Engineer: The target is a MarR family transcriptional regulator from Actinomycetes, with this sequence: MAGTEDTRTRRRVTGELKRRFRDVNNQIALLSHHVSARVELRDIDLDCLDFLAQHGPASPSALARRVGVHPATMTGVVDRLEKGGWIQRERDADDRRAVVLSVRREAIGEVFRHYDGMNSQLDAVCDAYSPAELALISGFLERTADAGRRAVAEFSEGD

The binder is a nanobody, starting from: QVQLQESGGGLVQAGGSLRLSCAASGRTDSIYIIGWFRQAPGKEREFVAAIMWRFDYSKYVDSVKGRFTISRDNSKNTVYLEMNSLKPEDTAVYYCGANTYYGGISTRLGSYDYWGQGTQVTVSS

Co-folded model of the target and the binder:
Amino acid sequence: MAGTEDTRTRRRVTGELKRRFRDVNNQIALLSHHVSARVELRDIDLDCLDFLAQHGPASPSALARRVGVHPATMTGVVDRLEKGGWIQRERDADDRRAVVLSVRREAIGEVFRHYDGMNSQLDAVCDAYSPAELALISGFLERTADAGRRAVAEFSEGD
Amino acid sequence: QVQLQESGGGLVQAGGSLRLSCAASGRTDSIYIIGWFRQAPGKEREFVAAIMWRFDYSKYVDSVKGRFTISRDNSKNTVYLEMNSLKPEDTAVYYCGANTYYGGISTRLGSYDYWGQGTQVTVSS
Repeated sequence: MAGTEDTRTRRRVTGELKRRFRDVNNQIALLSHHVSARVELRDIDLDCLDFLAQHGPASPSALARRVGVHPATMTGVVDRLEKGGWIQRERDADDRRAVVLSVRREAIGEVFRHYDGMNSQLDAVCDAYSPAELALISGFLERTADAGRRAVAEFSEGD
Repeated sequence: QVQLQESGGGLVQAGGSLRLSCAASGRTDSIYIIGWFRQAPGKEREFVAAIMWRFDYSKYVDSVKGRFTISRDNSKNTVYLEMNSLKPEDTAVYYCGANTYYGGISTRLGSYDYWGQGTQVTVSS
């Protein structure tokens, strides 16, 4: 009796967690889409810009692999970001024939400003939880991100 | 692991100026934001200003806008808080904190992973 009820409860709560995770992903994507519109970028352009801001300079080919786009698509992205004054091309320190892309220091603040509201909202949500509860949630998110990275990696291995 | 050390505090007359420094060391490549907070006697530590480590974006609490300027020197891994037109209400221990998560600037203590030991600023009438 208790084991059956516990199993049913676990199934229900797990289903709710998966649904809520999808809801969060959808809302973050919607926010990013609105930010893209405000700064006059395509969604993929903002994704690439965000990746470079987060992880630092990268070659066009490395960037294409990380965001999951064809090299031909990346050419258009780089051209738009460069023309818009968002990124610059630099020679690789170790290979002078190689080019890396970096975010222009003075350009990105307009993007970050649009995310301040979400950051404040997330802070307020976290205020409702104890440190132990936050650590548990953080661990779940970390493991979920790892699962996502593994799932994405399977597409490359399948080629 | 990031270490932060504040300096530049002291005693100053109202209307005066001070410049605080926050020198970072250790895994400074992991820093996204450096923020200044202050704690007056009997009060909670509160946000003053913050700046992105690698980008030209900063944020201030309303009460210091136009009087305080936050800046950084990338070559010295140091963030500065230039405080002008100081008031007795600015008297506090000033702390710098580091946020190591990519995102927008947070004004909340809990978003900052590493802290300095603090530097006292006293503004006399």

Where does it sit?

Analyst: On a mostly helical surface, where the target's Phe112 lies among polar residues, including Asp50, Arg105, Asp116, Asn119, Asp123 and Asp127. Every structure and binding outcome here comes from prediction, with nothing measured. Numbering is sequential along each chain and follows no antibody scheme.

Engineer: The first candidate changes aspartate 56 to glycine in CDR2 and serine 106 to methionine in CDR3. Asp56 lies against the target's Arg105 and Glu106, making a salt bridge and backbone hydrogen bond with the arginine. Ser106 hydrogen-bonds to the target's Asp123. What does this do to affinity?

Analyst: It sharply reduces predicted affinity. No reliable binding arrangement emerges. Losing polar contacts in both loops may be responsible, but their effects cannot be separated.

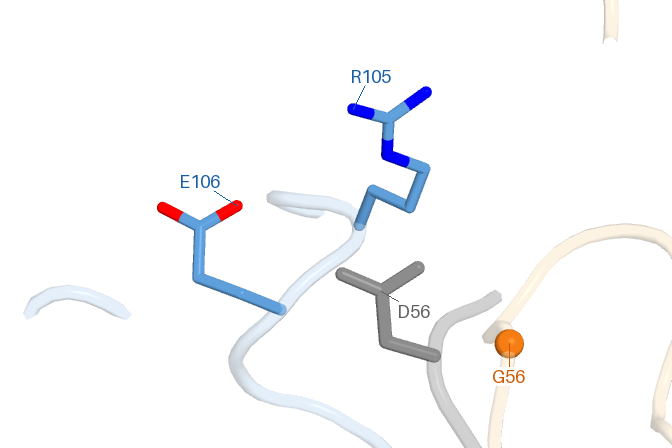
Aspartate 56 (gray) to glycine (orange), overlaid on the parent's pose beside target Arg105 and Glu106 (blue). Throughout, dashed lines are the polar contacts of just the one model drawn; some don't hold up in repeat predictions, and the text doesn't count them.

Engineer: Rate tyrosine 32 to phenylalanine with leucine 109 to alanine as positive, negative or null. In CDR1, Tyr32 hydrogen-bonds to the backbone of target Gln54; in CDR3, Leu109 has no consistent contact.

Analyst: Positive, the prediction says, so this becomes the parent, the design that further substitutions build on. Phe32 only grazes the target's Ala53 and Gln54, and Ala109 makes no lasting contact. The hydroxyl's bond seems dispensable, but the contacts do not explain the gain.

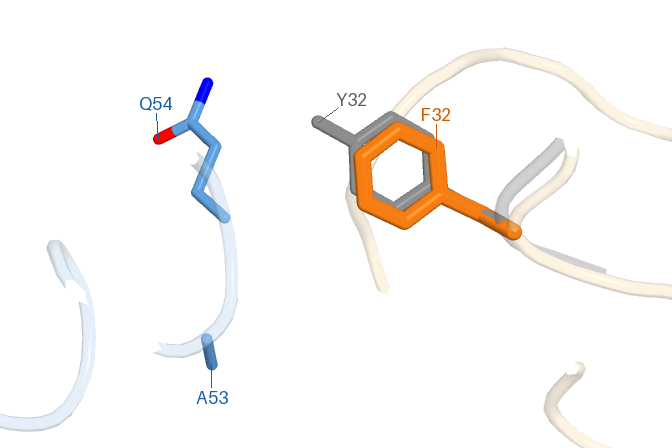
Tyrosine 32 to phenylalanine, near target Ala53 and Gln54.

Engineer: Judge serine 58 to alanine, at a CDR2 position with no stable target contact. Does binding drop?

Analyst: No, predicted binding holds about steady, and the parent stays. Ala58 does not engage the target either, which probably explains why losing the hydroxyl matters little.

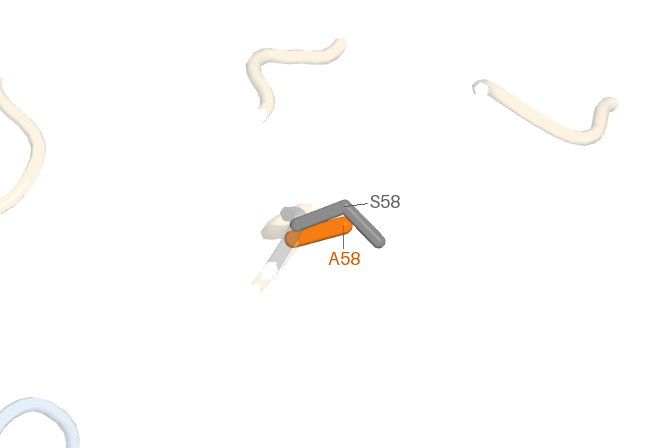
Serine 58 to alanine, with no target residue close enough to show.

Engineer: Which direction does binding move with arginine 54 to aspartate and tyrosine 57 to serine, both in CDR2? Arg54 brushes the target's Arg105. Tyr57 rests on the target's Gly109, Phe112, Arg113 and Asp116, hydrogen-bonding to the last.

Analyst: Steeply downward in the prediction. The binder finds no dependable placement. Serine is probably too small to cover the surface under the tyrosine ring, though the charge reversal could also contribute.

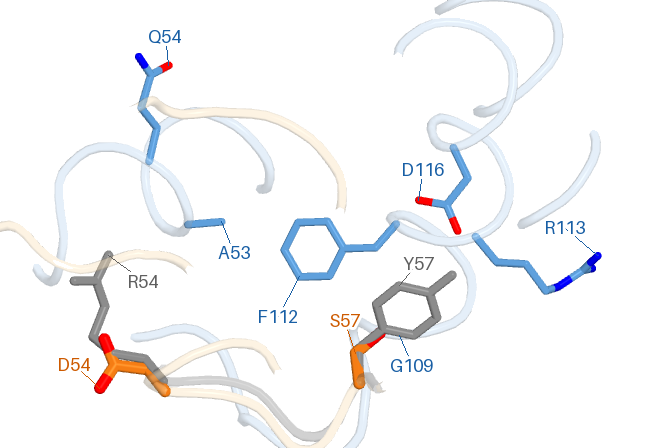
Tyrosine 57 to serine and arginine 54 to aspartate, overlaid on the parent's pose near target Gly109, Phe112, Arg113 and Asp116.

Engineer: Categorise glycine 104 to leucine as affinity-enhancing, reducing or neutral. This CDR3 glycine makes a backbone hydrogen bond to the target's Asn119.

Analyst: Affinity-enhancing, as modelled, and it becomes the parent. Leu104 nestles against the target's Phe112, Tyr115 and Asn119, while the binder's Tyr102 loses its contact with Phe112. Burying a hydrophobic side chain beside aromatic rings plausibly outweighs that loss.

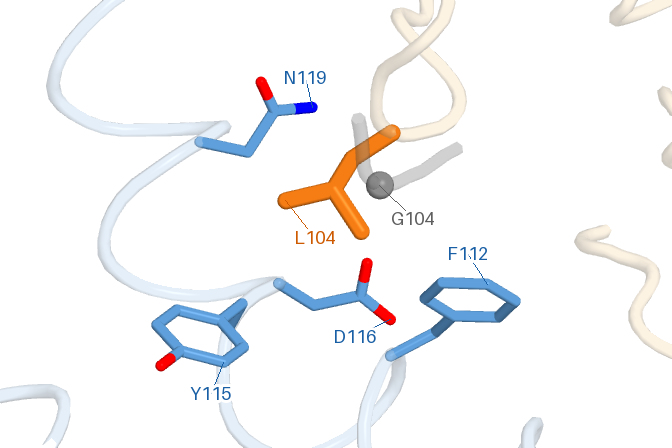
Glycine 104 to leucine, among target Phe112, Tyr115, Asp116 and Asn119.

Engineer: Take phenylalanine 55 to glycine, asparagine 99 to aspartate and leucine 104 back to glycine. In CDR2, Phe55 touches the target's Ala53, Val103, Arg105, Ile108 and Phe112. In CDR3, Asn99 has no regular contact and Leu104 has those just described. Does the binder attach better?

Analyst: Yes, it is predicted to attach better, and all three substitutions enter the parent. Gly55 only skims the target's Arg105 and Ile108, Asp99 has no settled contact, and Gly104 regains its bond to target Asn119. The binder's Phe32 and Ile33 now lean on target Gln54 and Phe112 respectively, and its Lys59 regains a salt bridge to target Asp116. However, binder Asp56 stops packing against Arg105, and binder Ile105 loses its bond to Asn119. Removing bulk may let neighbouring residues settle closer, but no single substitution can take the credit.

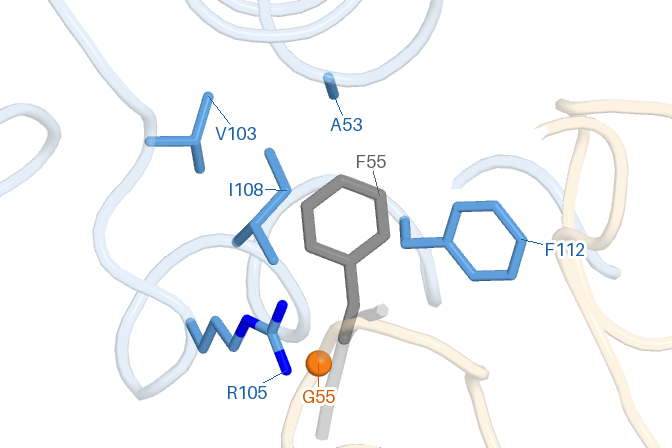
Phenylalanine 55 to glycine, near target Ala53, Val103, Arg105, Ile108 and Phe112.

Engineer: What do tyrosine 102 to histidine and arginine 108 to lysine, both in CDR3, do to affinity? Tyr102 hydrogen-bonds to the target's Asp50 and fits against it, Ala53, Gln54 and Phe112. Arg108 touches target Asp123 and forms a salt bridge with Asp127.

Analyst: They greatly reduce expected affinity. Lys108 keeps the arginine's contacts, but His102 retains only Gln54. The binder's Ile33 and Tyr57 leave target Phe112, while its Phe32 moves there from Gln54. The smaller ring at 102 is the likelier cause, though it is not isolated here.

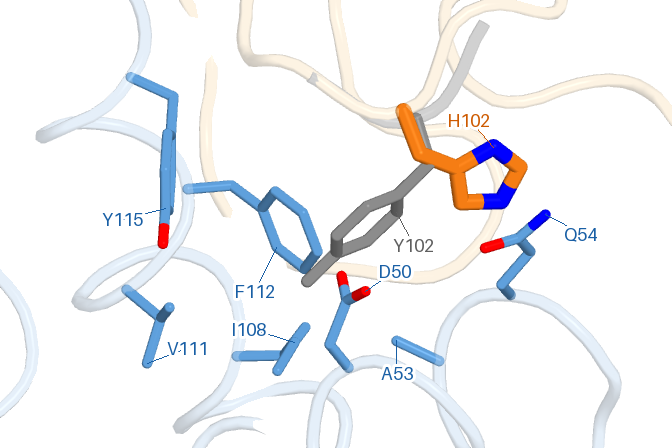
Tyrosine 102 to histidine, near target Asp50, Ala53, Gln54 and Phe112.

Engineer: Rate tyrosine 101 to glycine: positive, negative or null? This CDR3 ring lies against the target's Asn119.

Analyst: Strongly negative, by prediction. No trustworthy complex forms. Glycine removes the ring's packing and adds flexibility, so the tyrosine may support both the contact and the loop's shape.

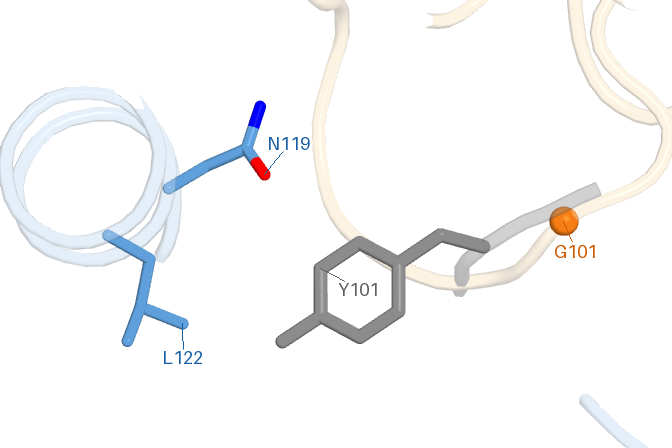
Tyrosine 101 to glycine, beside target Asn119 and Leu122.

Engineer: Judge serine 106 to aspartate, where the serine hydrogen-bonds to target Asp123. Does binding drop?

Analyst: Yes, computed binding drops a long way. Asp106 puts a negative charge beside Asp123, and the binder shifts. Its Tyr57 comes off target Phe112 and its Asp56 off target Glu106. Replacing a hydrogen-bond donor with a repelling carboxylate probably drives this.

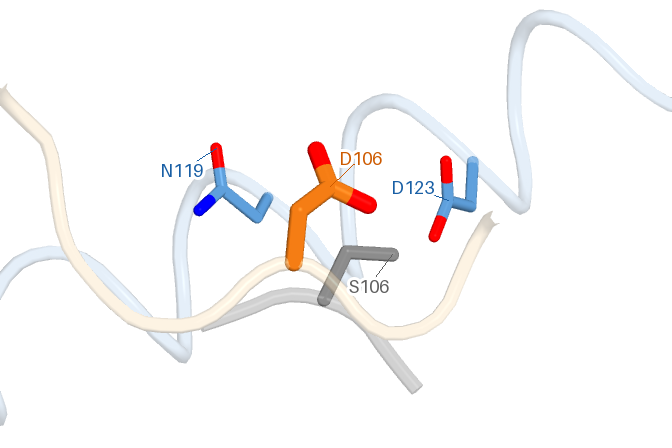
Serine 106 to aspartate, beside target Asn119 and Asp123.

Engineer: Which way does binding move with phenylalanine 32 to aspartate, tyrosine 102 to tryptophan and glycine 103 to aspartate? Phe32 touches target Gln54, Tyr102 reaches target Asp50 and Phe112, and the Gly103 backbone bonds to target Asn119.

Analyst: Far downward, as predicted. There is no credible placement to inspect. The new negative charges may suit this acidic surface poorly, and tryptophan may not fit the tyrosine's space, but the blame cannot be apportioned.

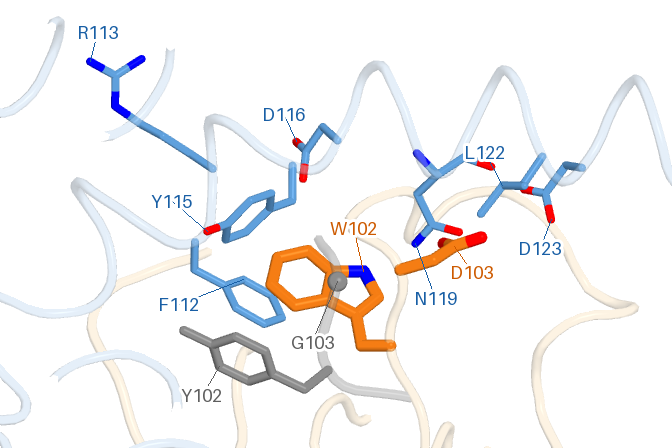
Tyrosine 102 to tryptophan and glycine 103 to aspartate, overlaid on the parent's pose near target Phe112, Asp116, Asn119 and Asp123.

Engineer: Categorise isoleucine 33 to threonine, aspartate 56 to glycine and serine 111 to tyrosine. Ile33 rests on target Phe112. Asp56 shares a backbone bond with target Arg105 and touches Glu106. In CDR3, Ser111 hydrogen-bonds to target Asp123.

Analyst: Severely affinity-reducing in the prediction. The binder's position becomes uncertain. Glycine 56 again appears in a losing candidate, perhaps loosening CDR2, but a more polar residue at 33 or a bulky one at 111 could equally matter.

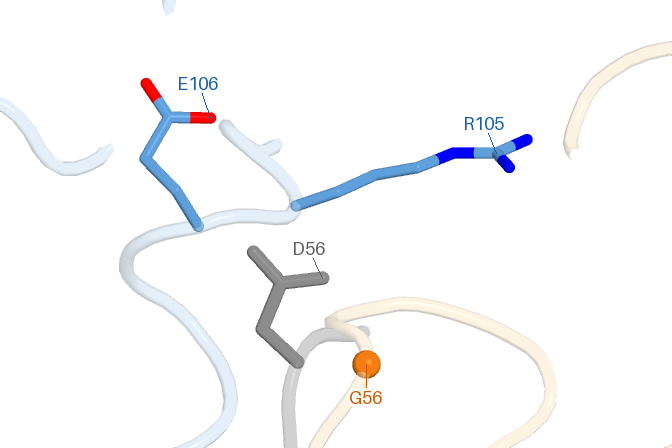
Aspartate 56 to glycine, overlaid on the parent's pose next to target Arg105 and Glu106.

Engineer: Does the binder attach better after tyrosine 102 to glutamine alone? The tyrosine contacts the target's Asp50, Ala53, Gln54 and Phe112.

Analyst: No, it is expected to attach far less well. Gln102 scarcely reaches Gln54 and Phe112, and the Asp50 bond is gone. As with histidine, the binder's Ile33 and Tyr57 lose Phe112. Tyrosine seems to supply both a broad ring for packing and a hydroxyl that reaches the aspartate.

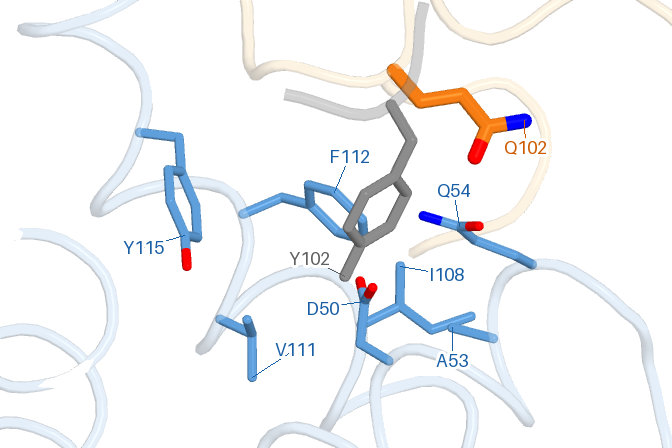
Tyrosine 102 to glutamine, near target Asp50, Ala53, Gln54 and Phe112.

Engineer: What do arginine 54 to isoleucine, tyrosine 101 to serine and serine 111 to glutamate do to affinity? In this parent, Arg54 lies along target Arg105, Tyr101 meets target Asn119, and Ser111 bonds to target Asp123.

Analyst: They cut modelled affinity heavily. No convincing arrangement remains. Losing the ring at 101 might suffice, given the glycine result, and Glu111 would probably be repelled by Asp123. The isoleucine's share is unknown.

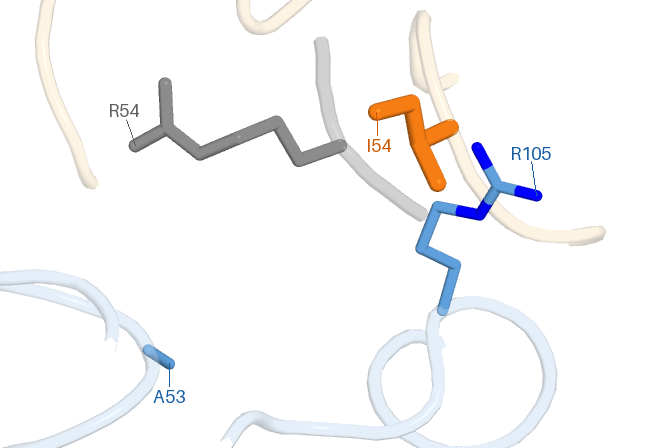
Arginine 54 to isoleucine, beside target Ala53 and Arg105.

Engineer: Rate phenylalanine 32 to tyrosine with isoleucine 105 to phenylalanine. Phe32 sits against target Gln54, and the backbone of Ile105, in CDR3, now bonds to target Asp116.

Analyst: Very negative, as computed. The complex cannot be placed reliably. The starting design accommodates Tyr32, so suspicion leans toward the bulkier Phe105 disturbing CDR3, though the binder has changed elsewhere since then.

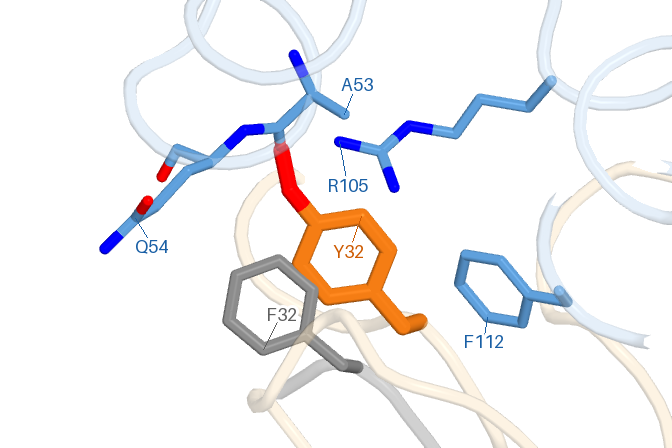
Phenylalanine 32 to tyrosine, near target Ala53, Gln54, Arg105 and Phe112.

Engineer: Judge glycine 104 to serine, where the backbone bonds to target Asn119. Does binding drop?

Analyst: Yes, predicted binding drops drastically. No well-defined complex results. Size alone cannot explain it, since leucine helps here in an earlier parent. Serine might cost glycine's backbone freedom without offering leucine's hydrophobic packing.

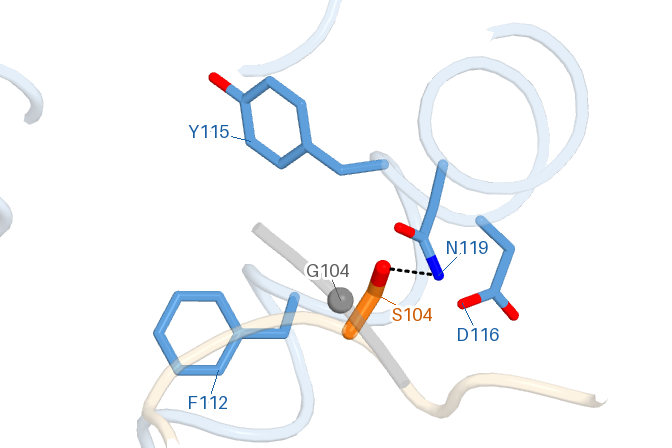
Glycine 104 to serine, among target Phe112, Tyr115, Asp116 and Asn119.

Engineer: Which direction does binding move with lysine 59 to glycine? This CDR2 lysine forms a salt bridge with the target's Asp116.

Analyst: Downward in the prediction, though less steeply than with the other losses. Gly59 keeps no contact with the target, so the missing charge pair is the likely cost.

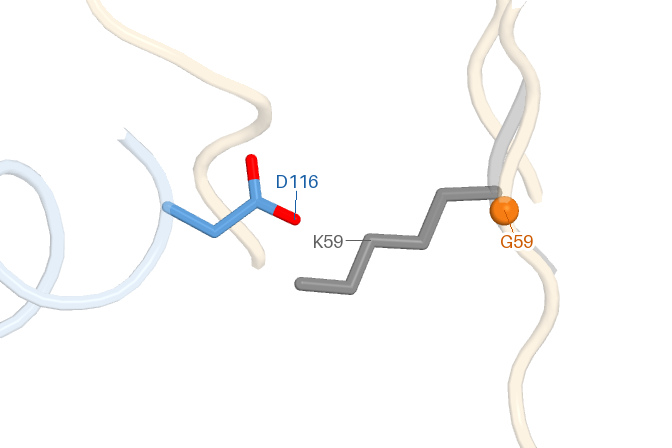
Lysine 59 to glycine, beside target Asp116.

Engineer: Which design comes out best overall?

Analyst: The current parent, predicted to bind far better than the start. It carries tyrosine 32 to phenylalanine, phenylalanine 55 to glycine, asparagine 99 to aspartate and leucine 109 to alanine: QVQLQESGGGLVQAGGSLRLSCAASGRTDSIFIIGWFRQAPGKEREFVAAIMWRGDYSKYVDSVKGRFTISRDNSKNTVYLEMNSLKPEDTAVYYCGADTYYGGISTRAGSYDYWGQGTQVTVSS

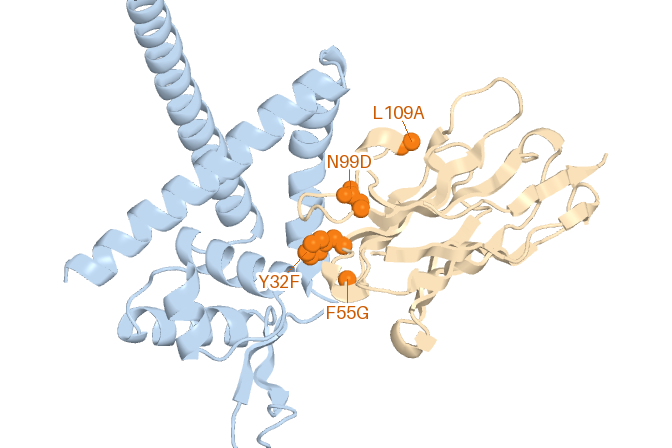
The whole final complex, with the target pale blue, the binder pale orange and the side chains that differ from the start as orange spheres.

Engineer: What does this target want from a binder?

Analyst: The predictions favor aromatic and hydrophobic side chains around the target's Phe112, supplied by the binder's Ile33, Met52, Tyr57 and Tyr102. Those tyrosines also bond to target Asp116 and Asp50 respectively. Single substitutions support keeping the binder's Tyr102, along with Tyr101 against target Asn119.

Along the target's acidic helix, they favor positive charges and small hydrogen-bond donors: binder Lys59 facing Asp116, Ser106 and Ser111 facing Asp123, and Arg108 facing Asp127. Binder position 104 takes glycine or, in at least one setting, leucine, and a large side chain at 55 appears dispensable.

They disfavor a negative charge beside target Asp123, serine at binder position 104, and trading the interface tyrosines for smaller residues.